The target is holo-[acyl-carrier-protein] synthase from Halalkalibacterium halodurans.

Target sequence: MIIGTGIDIVELERIQSMVEKHPRFVKKILTENEQEVFARLSRRRRLEYIAGRFAAKEAFVKAVGTGISAEYGWHDLEVLSDERGKPVLSVNLDATIHVSISHSQSYAIAQVILERLSS

Starting nanobody (VHH), numbered sequentially along the chain: EVQLVESGGGVVQPGGSLRLSCAASGFTLSKYRTYWYRQAAGIERELIASITSSGSTNYVDSVKGRFTISRDNSENTMYLQMNSLRAEDTGLYYCAKAYVRLLRPPGVVIAIIYWGQGTLVTVSS

Predicted complex (target, then binder):
Amino acid sequence: MIIGTGIDIVELERIQSMVEKHPRFVKKILTENEQEVFARLSRRRRLEYIAGRFAAKEAFVKAVGTGISAEYGWHDLEVLSDERGKPVLSVNLDATIHVSISHSQSYAIAQVILERLSS
Amino acid sequence: EVQLVESGGGVVQPGGSLRLSCAASGFTLSKYRTYWYRQAAGIERELIASITSSGSTNYVDSVKGRFTISRDNSENTMYLQMNSLRAEDTGLYYCAKAYVRLLRPPGVVIAIIYWGQGTLVTVSS
Repeated sequence: MIIGTGIDIVELERIQSMVEKHPRFVKKILTENEQEVFARLSRRRRLEYIAGRFAAKEAFVKAVGTGISAEYGWHDLEVLSDERGKPVLSVNLDATIHVSISHSQSYAIAQVILERLSS
Repeated sequence: EVQLVESGGGVVQPGGSLRLSCAASGFTLSKYRTYWYRQAAGIERELIASITSSGSTNYVDSVKGRFTISRDNSENTMYLQMNSLRAEDTGLYYCAKAYVRLLRPPGVVIAIIYWGQGTLVTVSS
């Protein structure tokens, strides 16, 4: 049973501005594992990466629903990958979590679907 | 090479306790965020507990107050103490670590969770 859905879209220019204006922005948004990936990417791919992770974490907060973003800090949410490179959102929540991330030239978009655990 | 080996699973009655161990080799456990996942029959693995390099711990609500993650750095081993076990805690338990790797060209960099073989916990009356 689906118990939540969320979607978020961000402009890459907005994210680029945040990265340039706020030196701690990357460390604020990304976990240590995500930062290790970020550091090994080219400049353009870094922008896509952090924008995508930002959008995914925002989509998650929307999927959980109302007003509980204060219960999940940026580092409580971690978007890693499976062996094929498909994003996998990891968080301490009793639910099955599905995430999809896409980019265009100007935007990153992410969708999160929460399903109730079933035996 | 990097290895994680889980042990300590078994059959226990509801209300019982088990302590799971995760022996790490090929890396220093305390330098990385590490995780406990579980997988019940018919569902995806779920993250249930984590410990950061600095020692901060997090748990899902269903195990909070019952499970405790810890580590012994001299043994390079992580533990999951499971108390007040319930039938819904039955499943295969994995310890895990992220590993950053390069995929095939065009130079994709990702971080993947790698798991051990798992250790089975059965809670049955």

All structures and binding outcomes described here are computed, not measured.

## Mutant 1

P106W+I112L is a poorer predicted binder than the starting nanobody, which remains the current lead. In the starting CDR3, Pro106 makes no consistent contact with the target, while Ile112 rests against target Asp82 and Glu83. The mutant cannot be placed reliably on the target, so its contacts are unknown and neither change can be singled out.

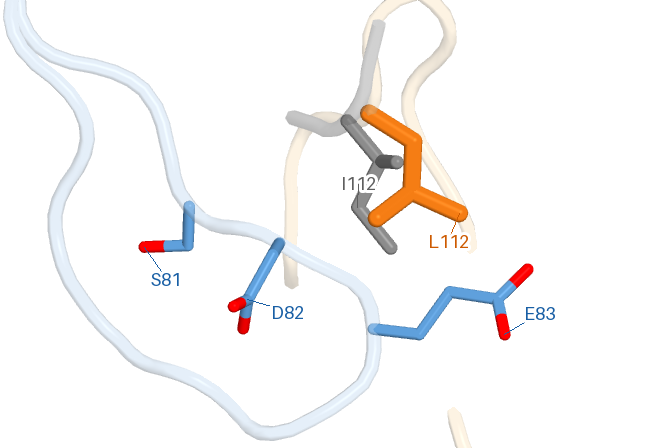
Binder change I112L is shown with the old side chain in gray, the new one in orange, and target Ser81, Asp82 and Glu83 in blue. In every panel, a dashed line is a polar contact in that particular model; the discussion ignores those that don't recur across predictions.

## Mutant 2

V100I+I113L is predicted to strengthen binding and becomes the current lead. In CDR3, Val100 lies against Glu36, Val37 and Arg40 of a target helix, and Ile100 keeps the contacts with Glu36 and Arg40. Binder Leu113 meets target Leu80, as Ile113 did. Both sites stay aliphatic and gain no new partner, so the contacts do not explain the improvement or show which change causes it.

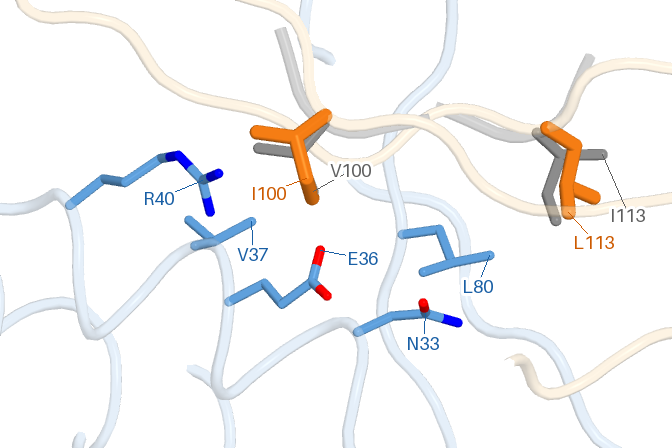
Binder changes V100I+I113L are shown with target Asn33, Glu36, Val37, Arg40 and Leu80.

## Mutant 3

With N58H+I100R, predicted affinity is far lower than for the current lead. In the lead, CDR2 Asn58 hydrogen-bonds to target Asp76 and touches Asn92, while binder Ile100 sits against target Glu36 and Arg40. No dependable model of the mutant complex emerges. Histidine may miss the hydrogen bond, or the new arginine may be repelled by target Arg40, but the effects cannot be separated.

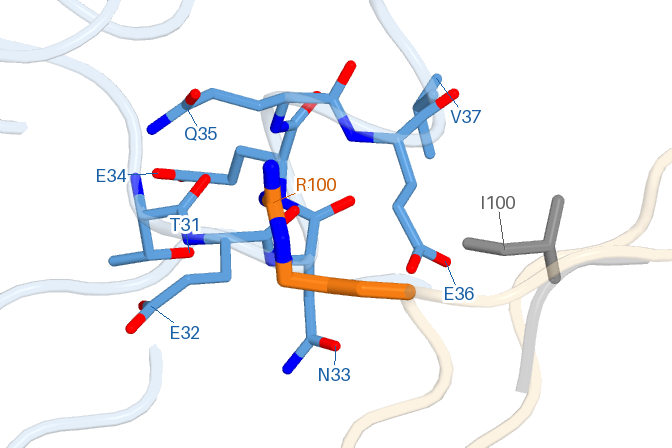
Binder change I100R is overlaid on the earlier design's pose, beside target residues Thr31 to Val37.

## Mutant 4

I112Q is predicted to be severely damaging. Binder Ile112 lies against target Asp82 and Glu83 in the current lead, whereas the glutamine mutant has no well-defined binding mode. Although these target residues are acidic, a flexible amide seems a poor partner for them, perhaps because the contact relies on a firmer shape resting against their nonpolar atoms.

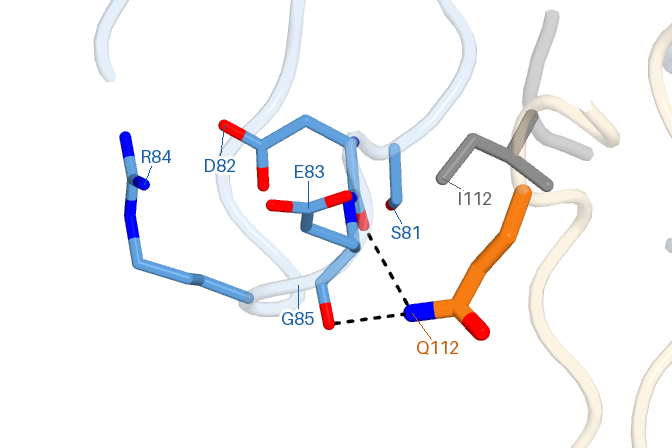
Binder change I112Q is shown with target residues Ser81 to Gly85.

## Mutant 5

S53K+I110H is a much poorer predicted binder than the current lead. CDR2 Ser53 only grazes target Glu32, while CDR3 Ile110 fits against target Ser81 and Gly85. The mutant's position on the target is uncertain. A polar ring may fit badly at binder position 110, though the lysine could also contribute to the loss.

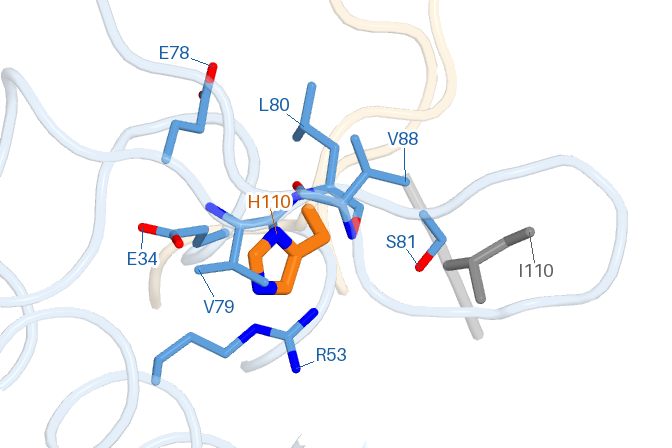
Binder change I110H is overlaid on the earlier design's pose, near target residues including Val79, Leu80 and Ser81.

## Mutant 6

I112H is predicted to be tolerated, with binding about unchanged, and the current lead keeps Ile112. Binder His112 contacts target Asp82 and Glu83 just as the isoleucine does. Polarity alone therefore seems unlikely to explain the glutamine result, and the compact, rigid histidine ring may supply a packing surface that glutamine does not.

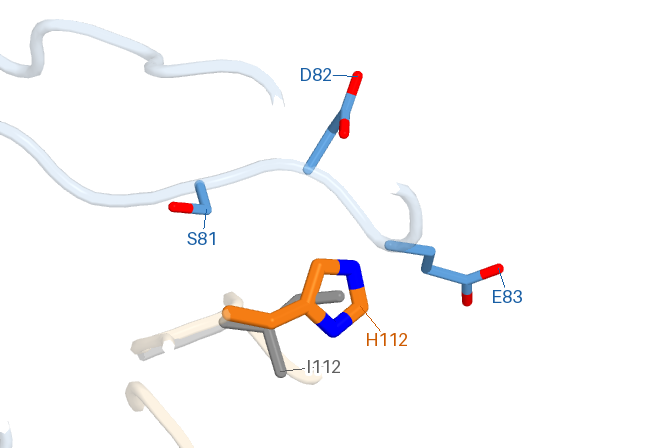
Binder change I112H is shown with target Ser81, Asp82 and Glu83.

## Mutant 7

Y35R+S53R is predicted to weaken binding greatly. In the current lead, CDR1 Tyr35 hydrogen-bonds to target Asn33 and Glu78, and binder Ser53 makes only marginal contact with target Glu32. The mutant yields no trustworthy bound structure. Nearby acidic residues evidently do not guarantee a benefit from arginine. Loss of the tyrosine's hydrogen bonds is a plausible cause, but Y35R is not tested alone.

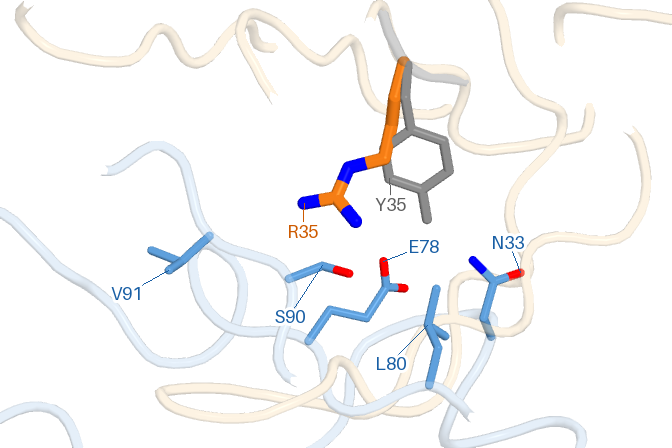
Binder change Y35R is overlaid on the earlier design's pose, with target Asn33, Glu78, Leu80, Ser90 and Val91.

## Mutant 8

I110V is a better predicted binder and becomes the current lead, retaining V100I+I113L. Binder Ile110 touches target Ser81 and Gly85, whereas Val110 touches only Ser81. Valine keeps the branched, nonpolar character with one carbon fewer. The gain belongs to this change, and may arise because a smaller side chain lets CDR3 settle more easily against the target strand.

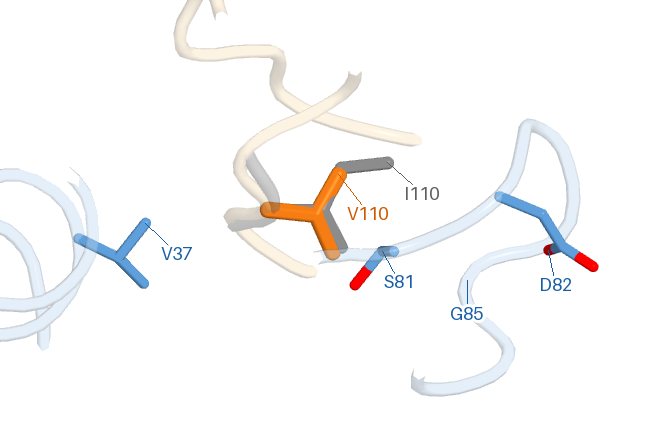
Binder change I110V is shown with target Val37, Ser81, Asp82 and Gly85.

## Mutant 9

For A111L, predicted affinity is much lower than for the current lead. The backbone of binder Ala111 hydrogen-bonds to the backbone of target Ser81, and with leucine the nanobody is no longer placed with confidence. Such pairing requires the main chains to approach closely, so the larger side chain probably lacks room.

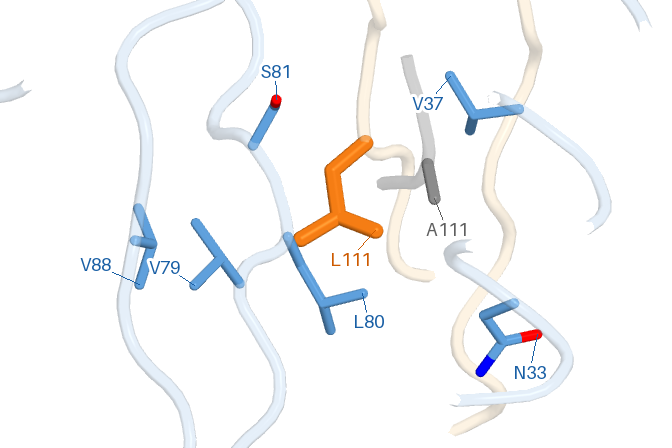
Binder change A111L is overlaid on the earlier design's pose, with target Asn33, Val37, Val79, Leu80, Ser81 and Val88.

## Mutant 10

L103F+I112F is predicted to be highly damaging. In the current lead, CDR3 Leu103 brushes target Glu83, Arg84 and Gly85, and binder Ile112 now lies against target Ser81 and Asp82. The mutant's contacts cannot be assigned reliably. Either phenyl ring might crowd this stretch of the target, although the histidine result shows that position 112 can accept a smaller ring.

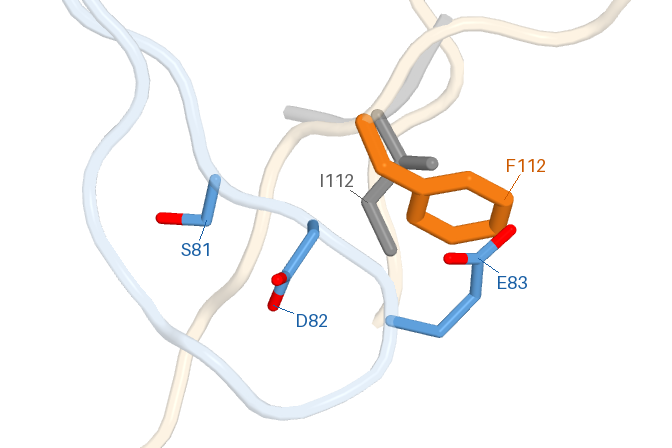
Binder change I112F is shown with target Ser81, Asp82 and Glu83.

## Mutant 11

L103F+A111S is a far poorer predicted binder than the current lead. The changes affect the light contact of binder Leu103 with target Glu83 to Gly85 and the backbone pairing of binder Ala111 with target Ser81. No convincing complex is obtained. Serine could in principle keep that pairing, but its hydroxyl may be costly to bury. L103F, shared with the previous mutant, could equally be responsible.

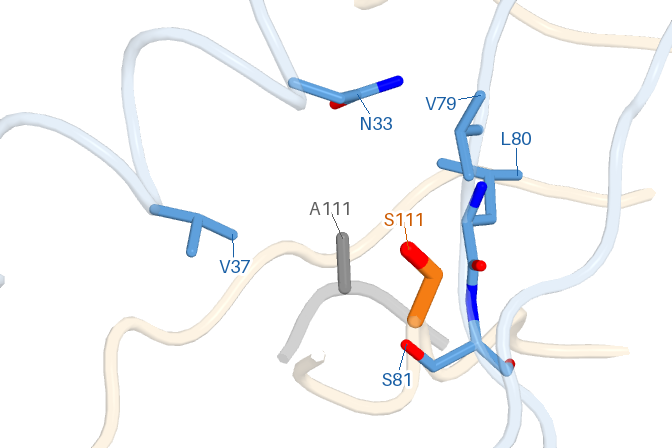
Binder change A111S is overlaid on the earlier design's pose, with target Asn33, Val37, Val79, Leu80 and Ser81.

## Mutant 12

I100V+P106R is predicted to be advantageous and becomes the current lead, keeping Val110 and Leu113. The restored binder Val100 regains contact with target Val37, alongside Glu36 and Arg40. Where binder Pro106 had no lasting partner, Arg106 hydrogen-bonds to the backbone of target Arg84, and binder Ala98 also gains contact with target Leu80. Arginine's long reach to a target loop is a plausible source of the gain, although neither change is tested alone.

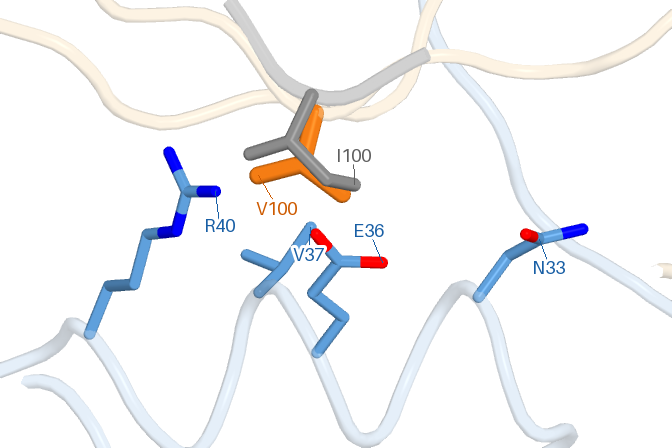
Binder change I100V is shown with target Asn33, Glu36, Val37 and Arg40.

## Mutant 13

V110I+I112L is predicted to weaken binding relative to the current lead. Binder Ile110 reaches target Gly85 as well as Ser81, while binder Leu112 touches target Glu83 in place of Ser81 and Asp82. The loss agrees with the earlier preference for valine at position 110, though the shifted packing of leucine may also matter.

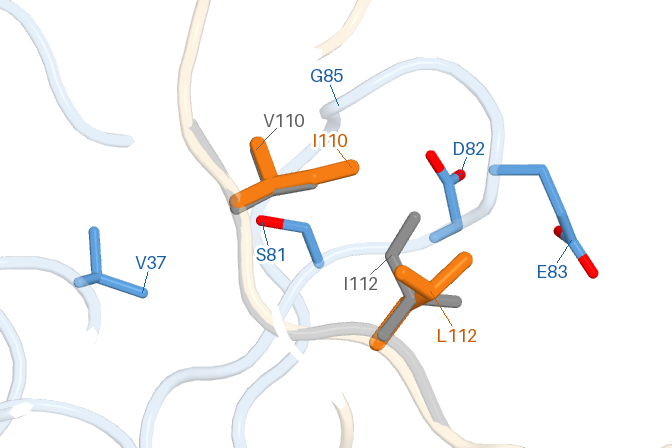
Binder changes V110I+I112L are shown with target Val37, Ser81, Asp82, Glu83 and Gly85.

## Mutant 14

With R33Y+V110L, predicted affinity is sharply lower. In the current lead, CDR1 Arg33 forms salt bridges with target Glu32 and Glu78 and hydrogen-bonds to the backbone of target His75, while binder Val110 rests on target Ser81. How the mutant would sit is unresolved. Tyrosine cannot replace the positive charge, and leucine may be too large at position 110, so either change could account for the loss.

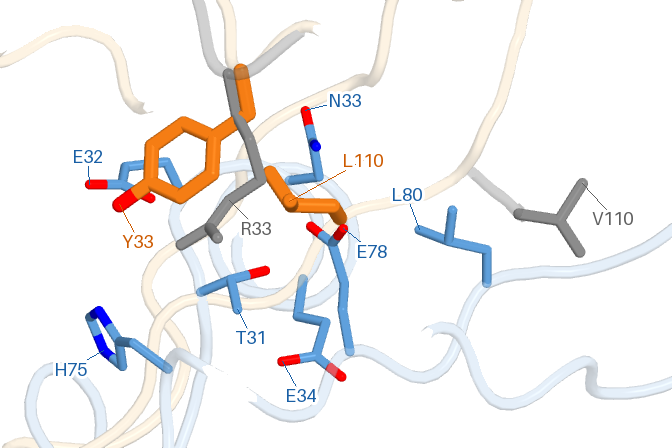
Binder changes R33Y+V110L are overlaid on the earlier design's pose, near target residues including Glu32, His75, Glu78 and Leu80.

## Mutant 15

R33A+N58T is predicted to be very damaging to the current lead. Alanine removes the binder group that engages target Glu32, Glu78 and His75. Threonine is shorter than binder Asn58 and may not reproduce its hydrogen bond to target Asp76 or its contact with Asn92. The modelled complex is unreliable, and although both mutants lacking Arg33 fare badly, each carries a second change.

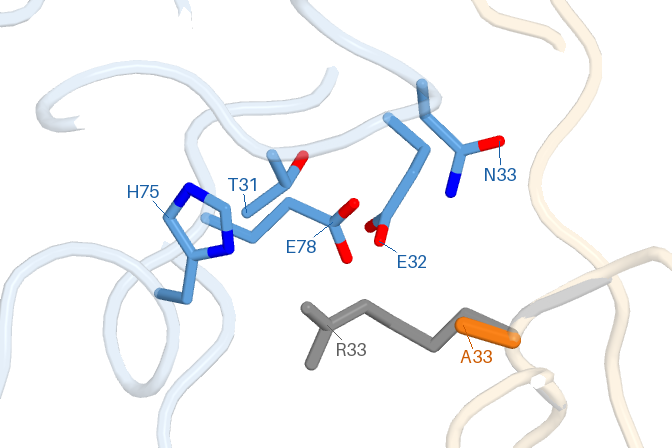
Binder change R33A is overlaid on the earlier design's pose, with target Thr31, Glu32, Asn33, His75 and Glu78.

## Mutant 16

L29F+L113G is a much poorer predicted binder than the current lead. CDR1 Leu29 has no regular contact with the target, whereas binder Leu113 makes a hydrophobic contact with target Leu80. The mutant adopts no clear bound arrangement. Glycine removes the contacting side chain and may loosen CDR3, while phenylalanine could disturb the shape of CDR1.

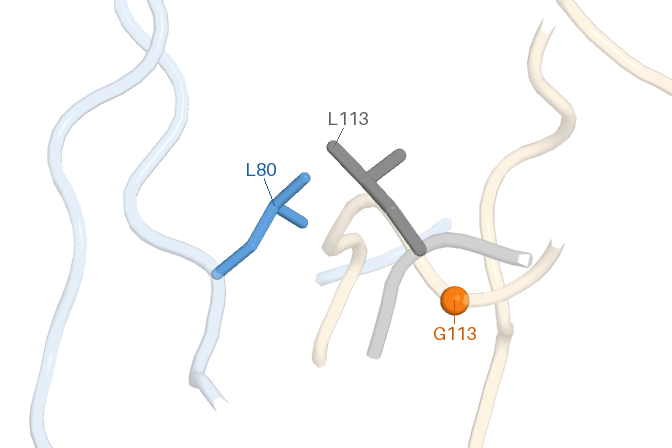
Binder change L113G is overlaid on the earlier design's pose, beside target Leu80.

## Mutant 17

V100P is predicted to weaken binding severely. Binder Val100 covers target Glu36, Val37 and Arg40 in the current lead, but Pro100 reaches only Arg40. The hydrogen bond between the backbone of binder Ala49 and target Asn92 also disappears, as does the contact of binder Ile112 with target Ser81. These wider losses suggest that proline's constrained backbone reshapes CDR3 and shifts the nanobody on the target.

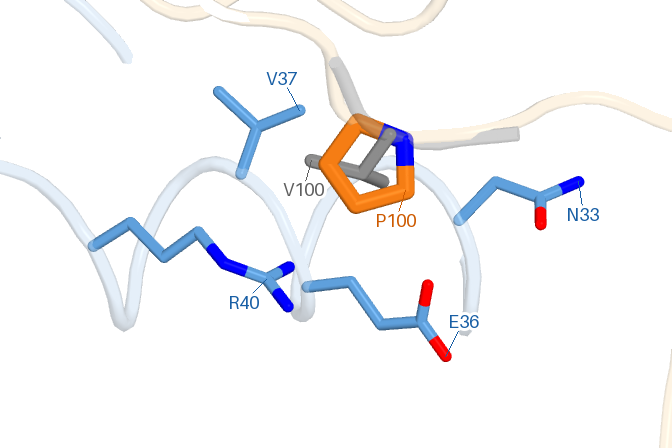
Binder change V100P is shown with target Asn33, Glu36, Val37 and Arg40.

## Mutant 18

For G107N+L113G, predicted affinity is far lower than for the current lead. Binder Gly107 has no persistent target partner, binder Leu113 lies against target Leu80, and the mutant cannot be positioned with certainty. A second large loss involving L113G suggests that the hydrophobic contact matters, although replacing Gly107 may also restrict the loop's conformation.

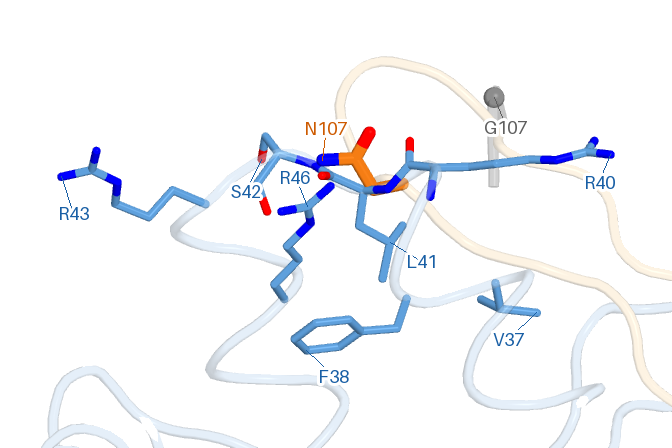
Binder change G107N is overlaid on the earlier design's pose, near target residues including Val37, Arg40, Leu41 and Arg43.

## Final design and target preferences

The best design overall is mutant 12, which differs from the start by P106R+I110V+I113L. It is a far better predicted binder than the starting nanobody, and its interface is modelled with confidence.

Final sequence: EVQLVESGGGVVQPGGSLRLSCAASGFTLSKYRTYWYRQAAGIERELIASITSSGSTNYVDSVKGRFTISRDNSENTMYLQMNSLRAEDTGLYYCAKAYVRLLRPRGVVVAILYWGQGTLVTVSS

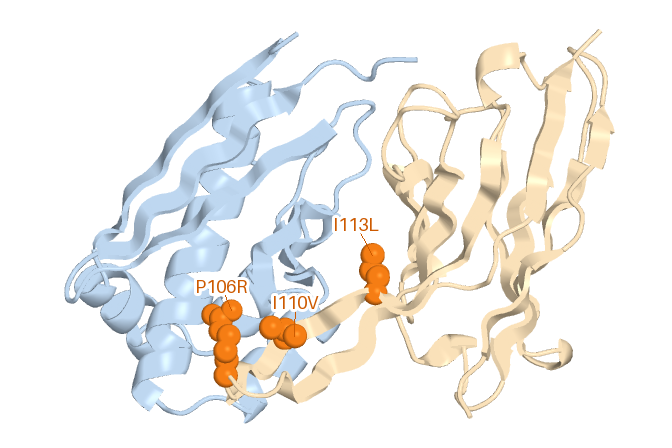
The whole final complex is shown with the target in pale blue, the binder in pale orange and the side chains that differ from the start as orange spheres.

The predictions favor a CDR3 that fits closely along target Leu80 to Asp82. On the binder, this means valine over isoleucine at 110, a small alanine at 111 where the backbones pair, isoleucine or histidine at 112, and an aliphatic residue such as leucine at 113. The target surface from Glu36 to Leu41 is covered by binder Val109, which is never varied, and by valine or isoleucine at 100. Arginine at binder position 106 adds a hydrogen bond to the backbone of target Arg84 and may help.

Outside CDR3, the predictions favor keeping binder Arg33 for the charges of target Glu32 and Glu78, binder Tyr35 for hydrogen bonds to target Asn33 and Glu78, and binder Asn58 for target Asp76, although this evidence comes from paired changes. Framework Tyr37, Leu47, Ala49, Val60 and Ser62 meet target Ser90 to Asp94, but their preferences are untested.

The changes most clearly disfavored are proline at 100, leucine at 111 and glutamine at 112, each predicted to be severely damaging on its own. Paired changes also argue, less directly, against glycine at 113, bulkier residues at 110, phenylalanine at 103 or 112, and arginine at 35 or 100, despite the acidic target residues nearby.